Substitutions in a minibinder against UPF0251 protein ACD_82C00001G0002

Target sequence: MVRPIRKRFLRGQPGAYYFKPQGIPLRNLEEVVLEADEFEALRLHDYCNLNQIDASGQMEISQPTFARTLDRAYKKIAKALVDGSAIKISSFDAEL

Starting minibinder: SEDERVEAAAKFFYEFMSHLFPGFAEIVDESEVVELAAKFLRDLKEAKGKSEEKLADLFAKLFRAFRELIQKAREKS

Predicted starting complex, target first:
Amino acid sequence: MVRPIRKRFLRGQPGAYYFKPQGIPLRNLEEVVLEADEFEALRLHDYCNLNQIDASGQMEISQPTFARTLDRAYKKIAKALVDGSAIKISSFDAEL
Amino acid sequence: SEDERVEAAAKFFYEFMSHLFPGFAEIVDESEVVELAAKFLRDLKEAKGKSEEKLADLFAKLFRAFRELIQKAREKS
Repeated sequence: MVRPIRKRFLRGQPGAYYFKPQGIPLRNLEEVVLEADEFEALRLHDYCNLNQIDASGQMEISQPTFARTLDRAYKKIAKALVDGSAIKISSFDAEL
Repeated sequence: SEDERVEAAAKFFYEFMSHLFPGFAEIVDESEVVELAAKFLRDLKEAKGKSEEKLADLFAKLFRAFRELIQKAREKS
């Protein structure tokens, strides 16, 4: 554990991506925030097909920390789909 | 109807994935993604009132099936 990805990742990132479902007025639209580490865990494991050990290695975190981060991401996305909430990604734009 | 709501939510999920992962729409068929998401949403409805851990387990299963679709599509391209 040389350094937490959270410190570097969160400090240097501009804006965020924002996704909203069609047909919901903005004033009624709730928002779920997907943190940068949560998005990266999802990308590495589920899009890039890395197992959790290899993915956690790329993020420089332990595998148990990776698993908890991934579980948080899954819960947030599931909640957004069920509730019709917008999804905001805190640091996707930040060249991760 | 419930089926229409499920389909609309599944299409929202497809658009979300297509935006976050460049090239996704070119390698995975929309109908397969919509069908998987629809099954997930029906399973989620049956889990109404369950803990957030149960919801995460259901979504992990969806993403596992989804990852298999991506891998199959990459093998064909």

All structures and binding effects described here come from computation, not from measurement.

1. The first design is E52T/F63I. In the starting binder, Glu52 has no steady target contact, while Phe63 rests against the target's Leu42, Asp46 and Tyr74. Per the model, the pair probably leaves recognition of the target intact. The smaller Ile63 keeps only Asp46, but Thr52 reaches target Lys75, so loss and gain may cancel. The starting sequence remains the running best.

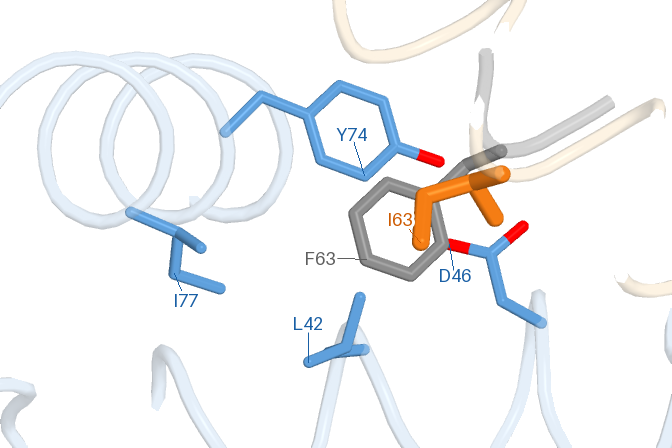
F63I beside target Leu42, Asp46, Tyr74 and Ile77, with the old side chain gray, the new one orange and the target's residues blue. The close-ups each come from a single predicted structure, whose polar contacts are dashed; the text counts only contacts that most of the models share.

2. A56L enlarges a helix 3 alanine that touches target Lys75. The result is predicted to be on par with the running best. Leucine meets the same lysine and finds no new partner, so the extra bulk apparently adds little. Ala56 stays.

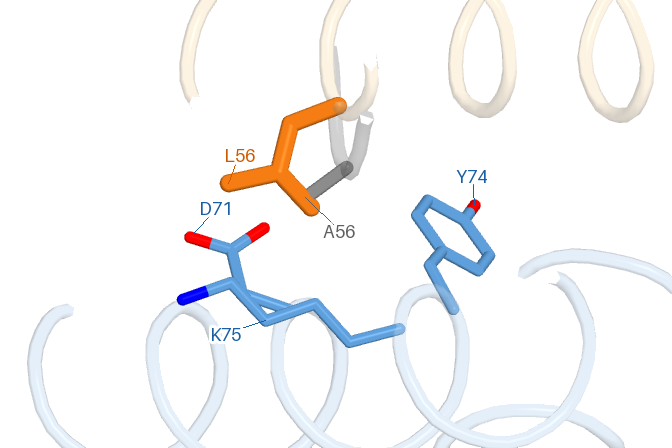
A56L near target Asp71, Tyr74 and Lys75.

3. H19F/K45F introduces two aromatic residues. Binder His19 lies against the target's Phe19, and Lys45 makes no lasting contact. This variant is predicted to bind the target better. The ring at position 19 keeps its partner, Phe45 reaches target Val82, and binder Phe21, Phe24 and Lys48 gain contacts with Leu42, Tyr47 and Val82, respectively. Broader nonpolar coverage is a plausible reason, though the credit cannot be divided. Both substitutions enter the running best.

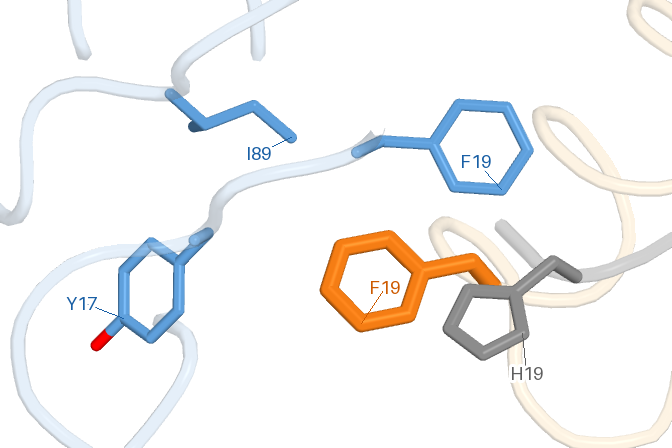
H19F with target Tyr17, Phe19 and Ile89.

4. F59Q/R67Y alters helix 3. Binder Phe59 covers the target's Tyr74, Ile77, Ala78 and Leu81, while Arg67 touches His45 and Asn49 and forms a salt bridge with Asp46. The model classes the variant as affinity-lowering. Gln59 meets only Lys75 and Ala78, and Tyr67 hydrogen-bonds to the Asn49 backbone but loses Asp46. The missing charge pair may be the cost, as may a polar amide beside a nonpolar patch. Neither substitution is kept.

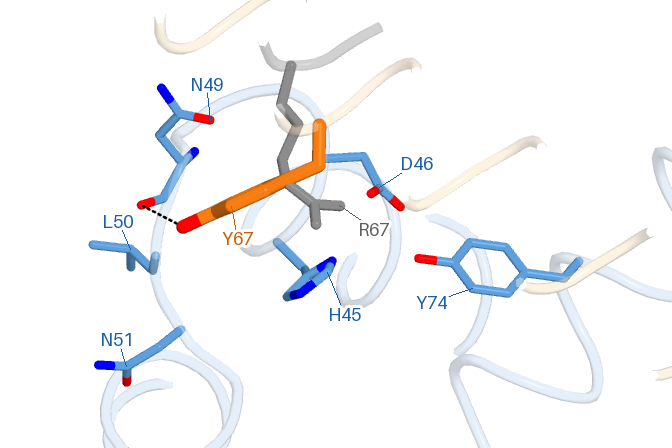
R67Y among target His45, Asp46, Asn49 and Tyr74.

5. E15D/K48R preserves both charges. Binder Glu15 grazes target Phe19, and Lys48 touches Val82 and pairs with Asp83. Predicted binding stays put. Asp15 still grazes the ring, while Arg48 keeps Val82 without the salt bridge, suggesting that this charge pair contributes little. The running best is unchanged.

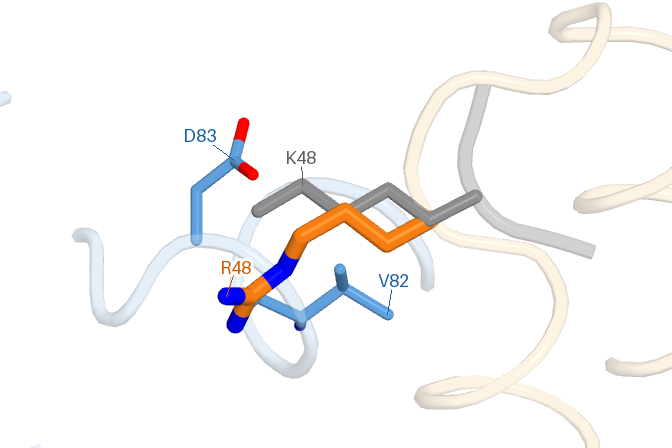
K48R next to target Val82 and Asp83.

6. F59T, on its own, removes the binder ring that spans target Tyr74, Ile77, Ala78 and Leu81. Per the model, it probably enhances recognition of the target. Thr59 touches only Tyr74 and Ile77, and binder Phe63 now reaches Ile77 too. A compact residue may let helix 3 settle more comfortably, and the ring's removal alone is unlikely to explain design 4. F59T is carried forward.

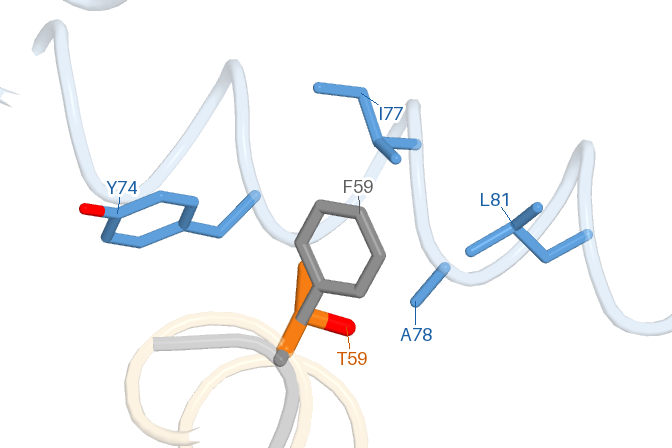
F59T facing target Tyr74, Ile77, Ala78 and Leu81.

7. F16Q/L20Q places two amides in helix 1. Binder Phe16 contacts the target's Phe19, Ile77 and Ile87, and Leu20 contacts Phe39 and Ile89. The model makes this likely a poorer binder than the running best. Gln16 loses Ile77, and Gln20 loses Ile89 while hydrogen-bonding to the backbone of Gly15 and Ala16. Those bonds presumably do not repay the burial of polar groups in a greasy site. The pair is dropped.

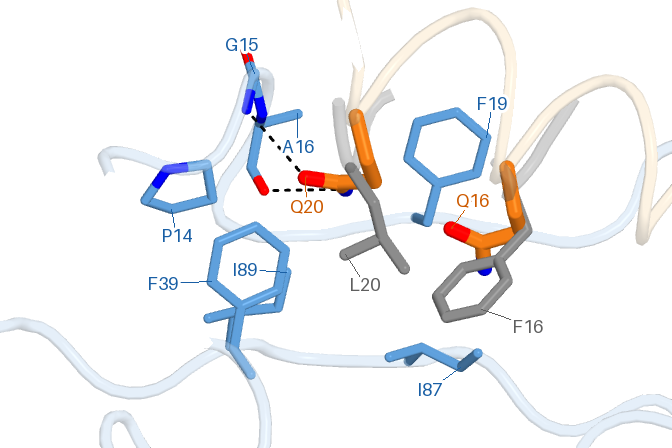
F16Q/L20Q with target Gly15, Ala16, Phe19, Phe39, Ile87 and Ile89.

8. L20Q/F21L again replaces the leucine beside target Phe39 and Ile89, now together with the loop phenylalanine that touches Phe39, Leu42, Arg43 and Tyr47. The variant is expected to bind about equally. Gln20 keeps both partners and adds target Phe19, while Leu21 retains Arg43 and Tyr47. Glutamine is thus tolerable here, which points to F16Q, or the two amides together, as the trouble in design 7. Neither substitution is adopted.

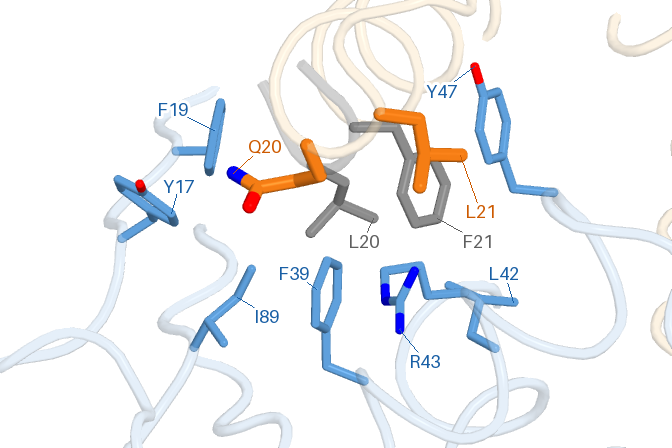
L20Q/F21L with target Phe19, Phe39, Leu42, Arg43, Tyr47 and Ile89.

9. E15D/F19Y changes two binder residues that touch the target's Phe19, the second of which also meets Ala16. It is predicted to be affinity-preserving. Asp15 makes only faint contact, while Tyr19 keeps both partners and forms a backbone-to-backbone hydrogen bond with Gly15. That bond does not involve the added hydroxyl, which seems to offer little. The running best stands.

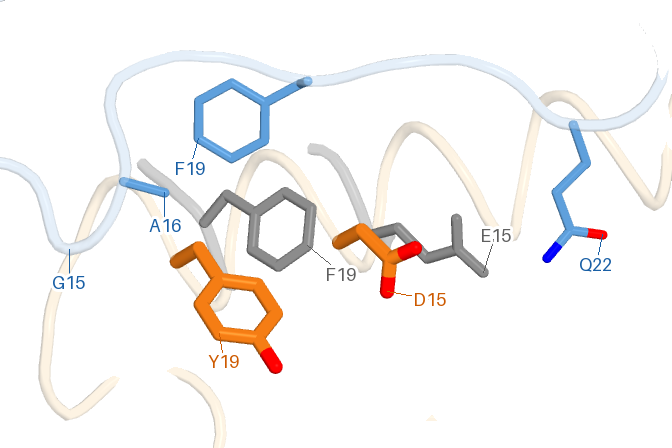
E15D/F19Y near target Gly15, Ala16, Phe19 and Gln22.

10. L44P/L62Y replaces two binder leucines at the margin of the interface: Leu44 brushes target Ala78, Leu81 and Val82, and Leu62 brushes Leu81. Computed binding goes down sharply. Pro44 only skims Val82, Tyr62 has no steady contact, and binder Lys48 loses its bridge to Asp83. Such small losses hardly explain the drop. More likely, proline disrupts helix 2, tyrosine crowds the binder's core, or both. The design is discarded.

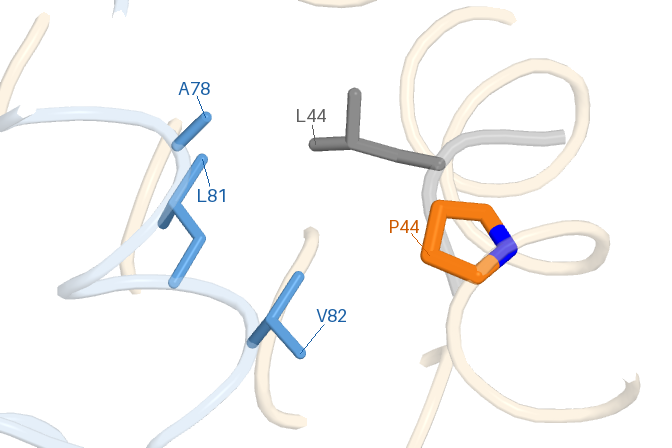
L44P opposite target Ala78, Leu81 and Val82.

11. F16M/L41I keeps both sites nonpolar. Binder Phe16 sits against target Phe19, Ile77 and Ile87, and Leu41 against Leu81. Per the model, recognition of the target probably improves. Met16 holds the same partners and Ile41 leaves the interface, while binder Phe12 gains Leu81 and binder Phe19 gains Tyr18 and Ile89. Flexible methionine may help helix 1 seat itself, although neither substitution is tested alone. Both join the running best.

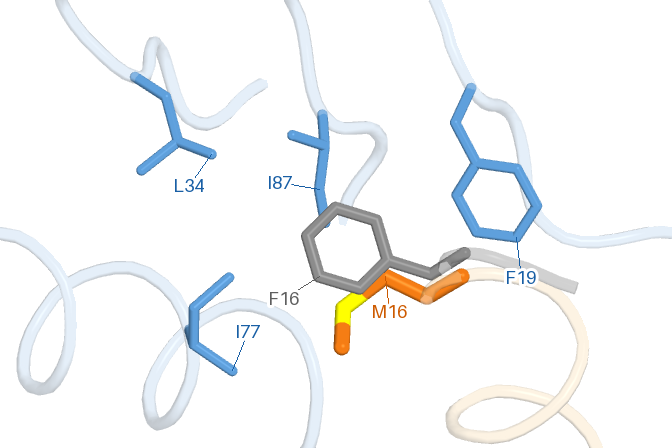
F16M with target Phe19, Leu34, Ile77 and Ile87.

12. F19M replaces the binder ring that now touches target Ala16, Tyr17, Tyr18, Phe19 and Ile89. The prediction puts it on par with the running best. Met19 lies against only the target's Phe19 and makes a backbone hydrogen bond to Gly15. Since phenylalanine, tyrosine and methionine all serve, covering that target ring may be what matters most. The binder keeps Phe19.

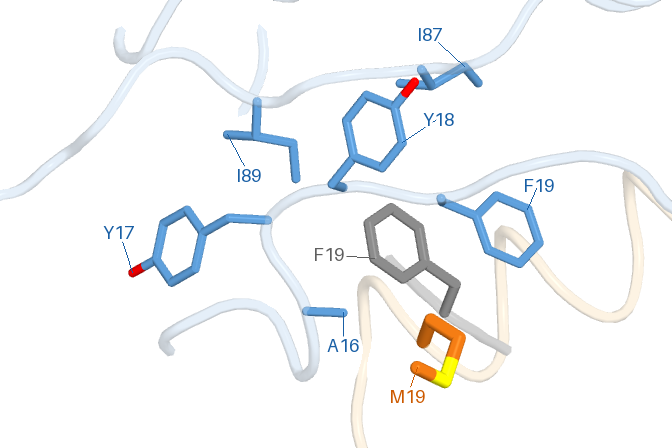
F19M beside target Ala16, Tyr17, Tyr18, Phe19 and Ile89.

13. In L44Q/A60L, the outgoing Leu44 lightly touches target Ala78, Leu81 and Val82, and Ala60 touches Tyr74. The variant binds worse in the model. Both new residues keep the old partners, while binder Thr59 trades Ile77 for Ala78, so the contacts give no clear explanation. Glutamine may suit the nonpolar patch poorly, or branched leucine may sit awkwardly against Tyr74. Neither is retained.

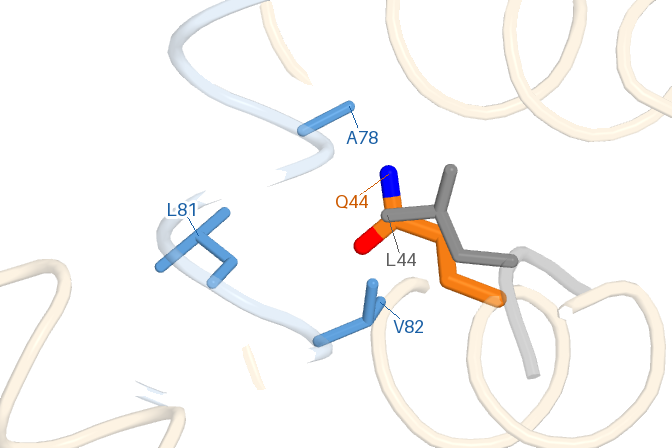
L44Q facing target Ala78, Leu81 and Val82.

14. F21M/R74K changes two binder residues around target Tyr47. Phe21 touches it along with Phe39, Leu42 and Arg43, and Arg74 hydrogen-bonds to its backbone. The pair is predicted to lower affinity. Met21 keeps only Tyr47, and Lys74 brushes that residue without the hydrogen bond. Because leucine is tolerated at position 21 in design 8, the ring itself seems dispensable, and the likelier costs are the lost Arg43 contact or the lost bond. Phe21 and Arg74 stay.

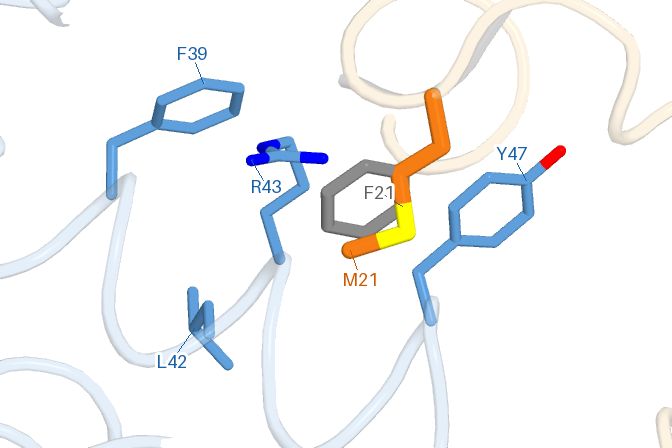
F21M with target Phe39, Leu42, Arg43 and Tyr47.

15. L20K puts a charge in place of the binder leucine that meets target Phe39 and Ile89. Predicted binding goes down. Lys20 keeps both partners and adds target Phe19, but binder Met16 loses Ile77 and Phe13 loses Leu81. A site that can accept neutral glutamine probably penalizes a charge with no acidic partner. Leu20 remains.

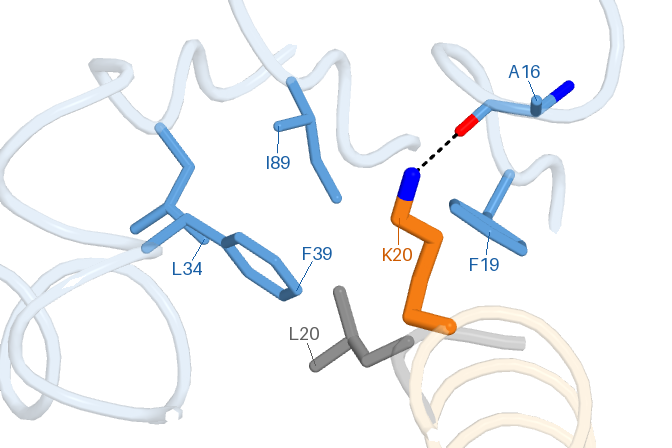
L20K among target Ala16, Phe19, Leu34, Phe39 and Ile89.

16. L44M/A60R/I70L spans helices 2 and 3. Binder Leu44 grazes target Ala78, Leu81 and Val82, Ala60 touches Tyr74, and Ile70 touches Tyr47. Per the model, the combination probably enhances recognition. Met44 makes firmer contact with Ala78 and Val82, Arg60 keeps Tyr74 and adds a salt bridge to Asp71, and Leu70 stays against Tyr47. Closer nonpolar packing and the new charge pair could each help, but their effects are not separated. All three substitutions are carried forward.

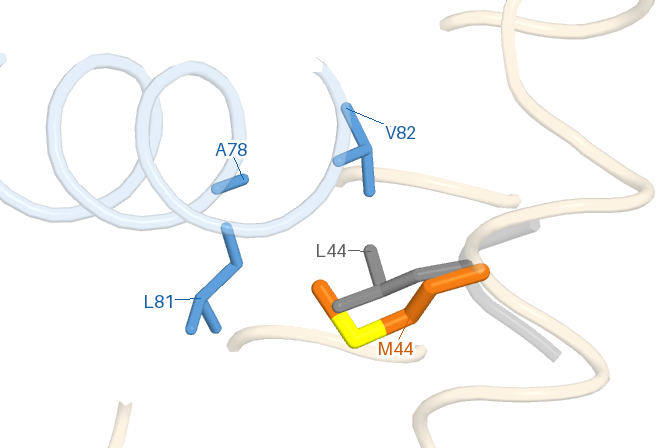
L44M against target Ala78, Leu81 and Val82.

17. K11R swaps basic residues at a helix 1 position with no steady target contact. The variant is likely level with the running best in predicted binding. Arg11 finds no partner either, which is probably why little changes, although binder Arg67 picks up a hydrogen bond to target Tyr74. Lys11 stays.

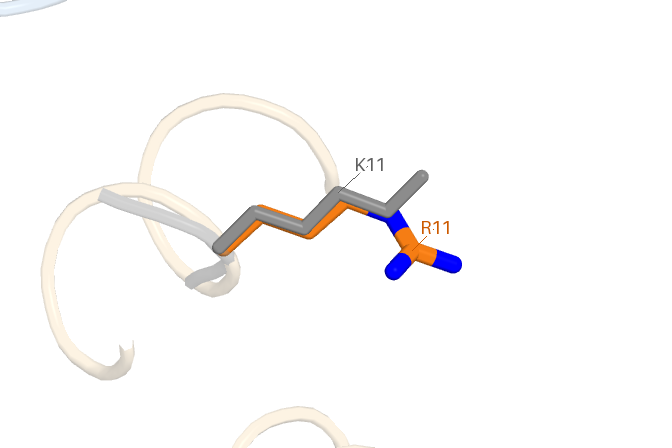
K11R, with no target residue close enough to be drawn.

The best overall is design 16, which carries F16M/H19F/L41I/L44M/K45F/F59T/A60R/I70L. It is predicted to bind far better than the starting minibinder, and its interface is modelled with confidence.

Final sequence: SEDERVEAAAKFFYEMMSFLFPGFAEIVDESEVVELAAKFIRDMFEAKGKSEEKLADLTRKLFRAFRELLQKAREKS

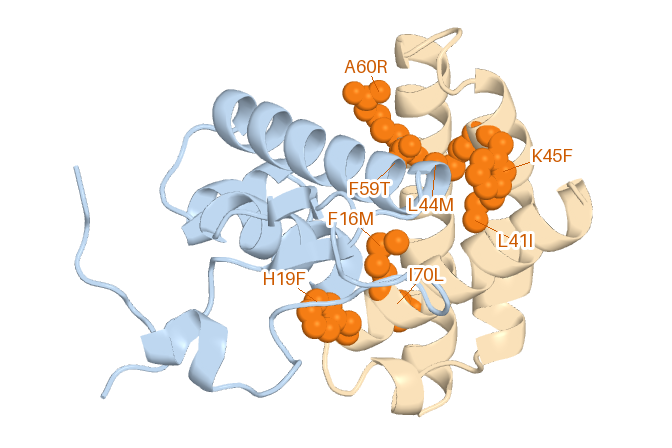
The whole final complex, with the target pale blue, the binder pale orange and the side chains that differ from the start as orange spheres.

For this target, the predictions favor broad nonpolar contact with charged residues at its edges. Binder Phe12, Phe13, Met16, Phe19 and Leu20 cover the surface formed by the target's Phe19, Phe39, Ile77, Leu81, Ile87 and Ile89. Position 16 appears to need a nonpolar side chain, while position 19 accepts an aromatic residue or methionine. Binder Phe21, Phe24, Ile27 and Leu70 gather around target Tyr47, and Met44 and Phe45 cover Val82. On helix 3, compact threonine is preferred to phenylalanine at position 59, with Phe63 reaching target Leu42, Tyr74 and Ile77. The favored design uses arginines at 60 and 67 to pair with target Asp71 and Asp46, and another at 74 to bond to the Tyr47 backbone.

The clearest thing to avoid is lysine at binder position 20. The predictions also argue, from combined substitutions only, against glutamine at 16, 44 or 59, proline at 44, leucine at 60, tyrosine at 62, methionine at 21, and giving up Arg67 or Arg74.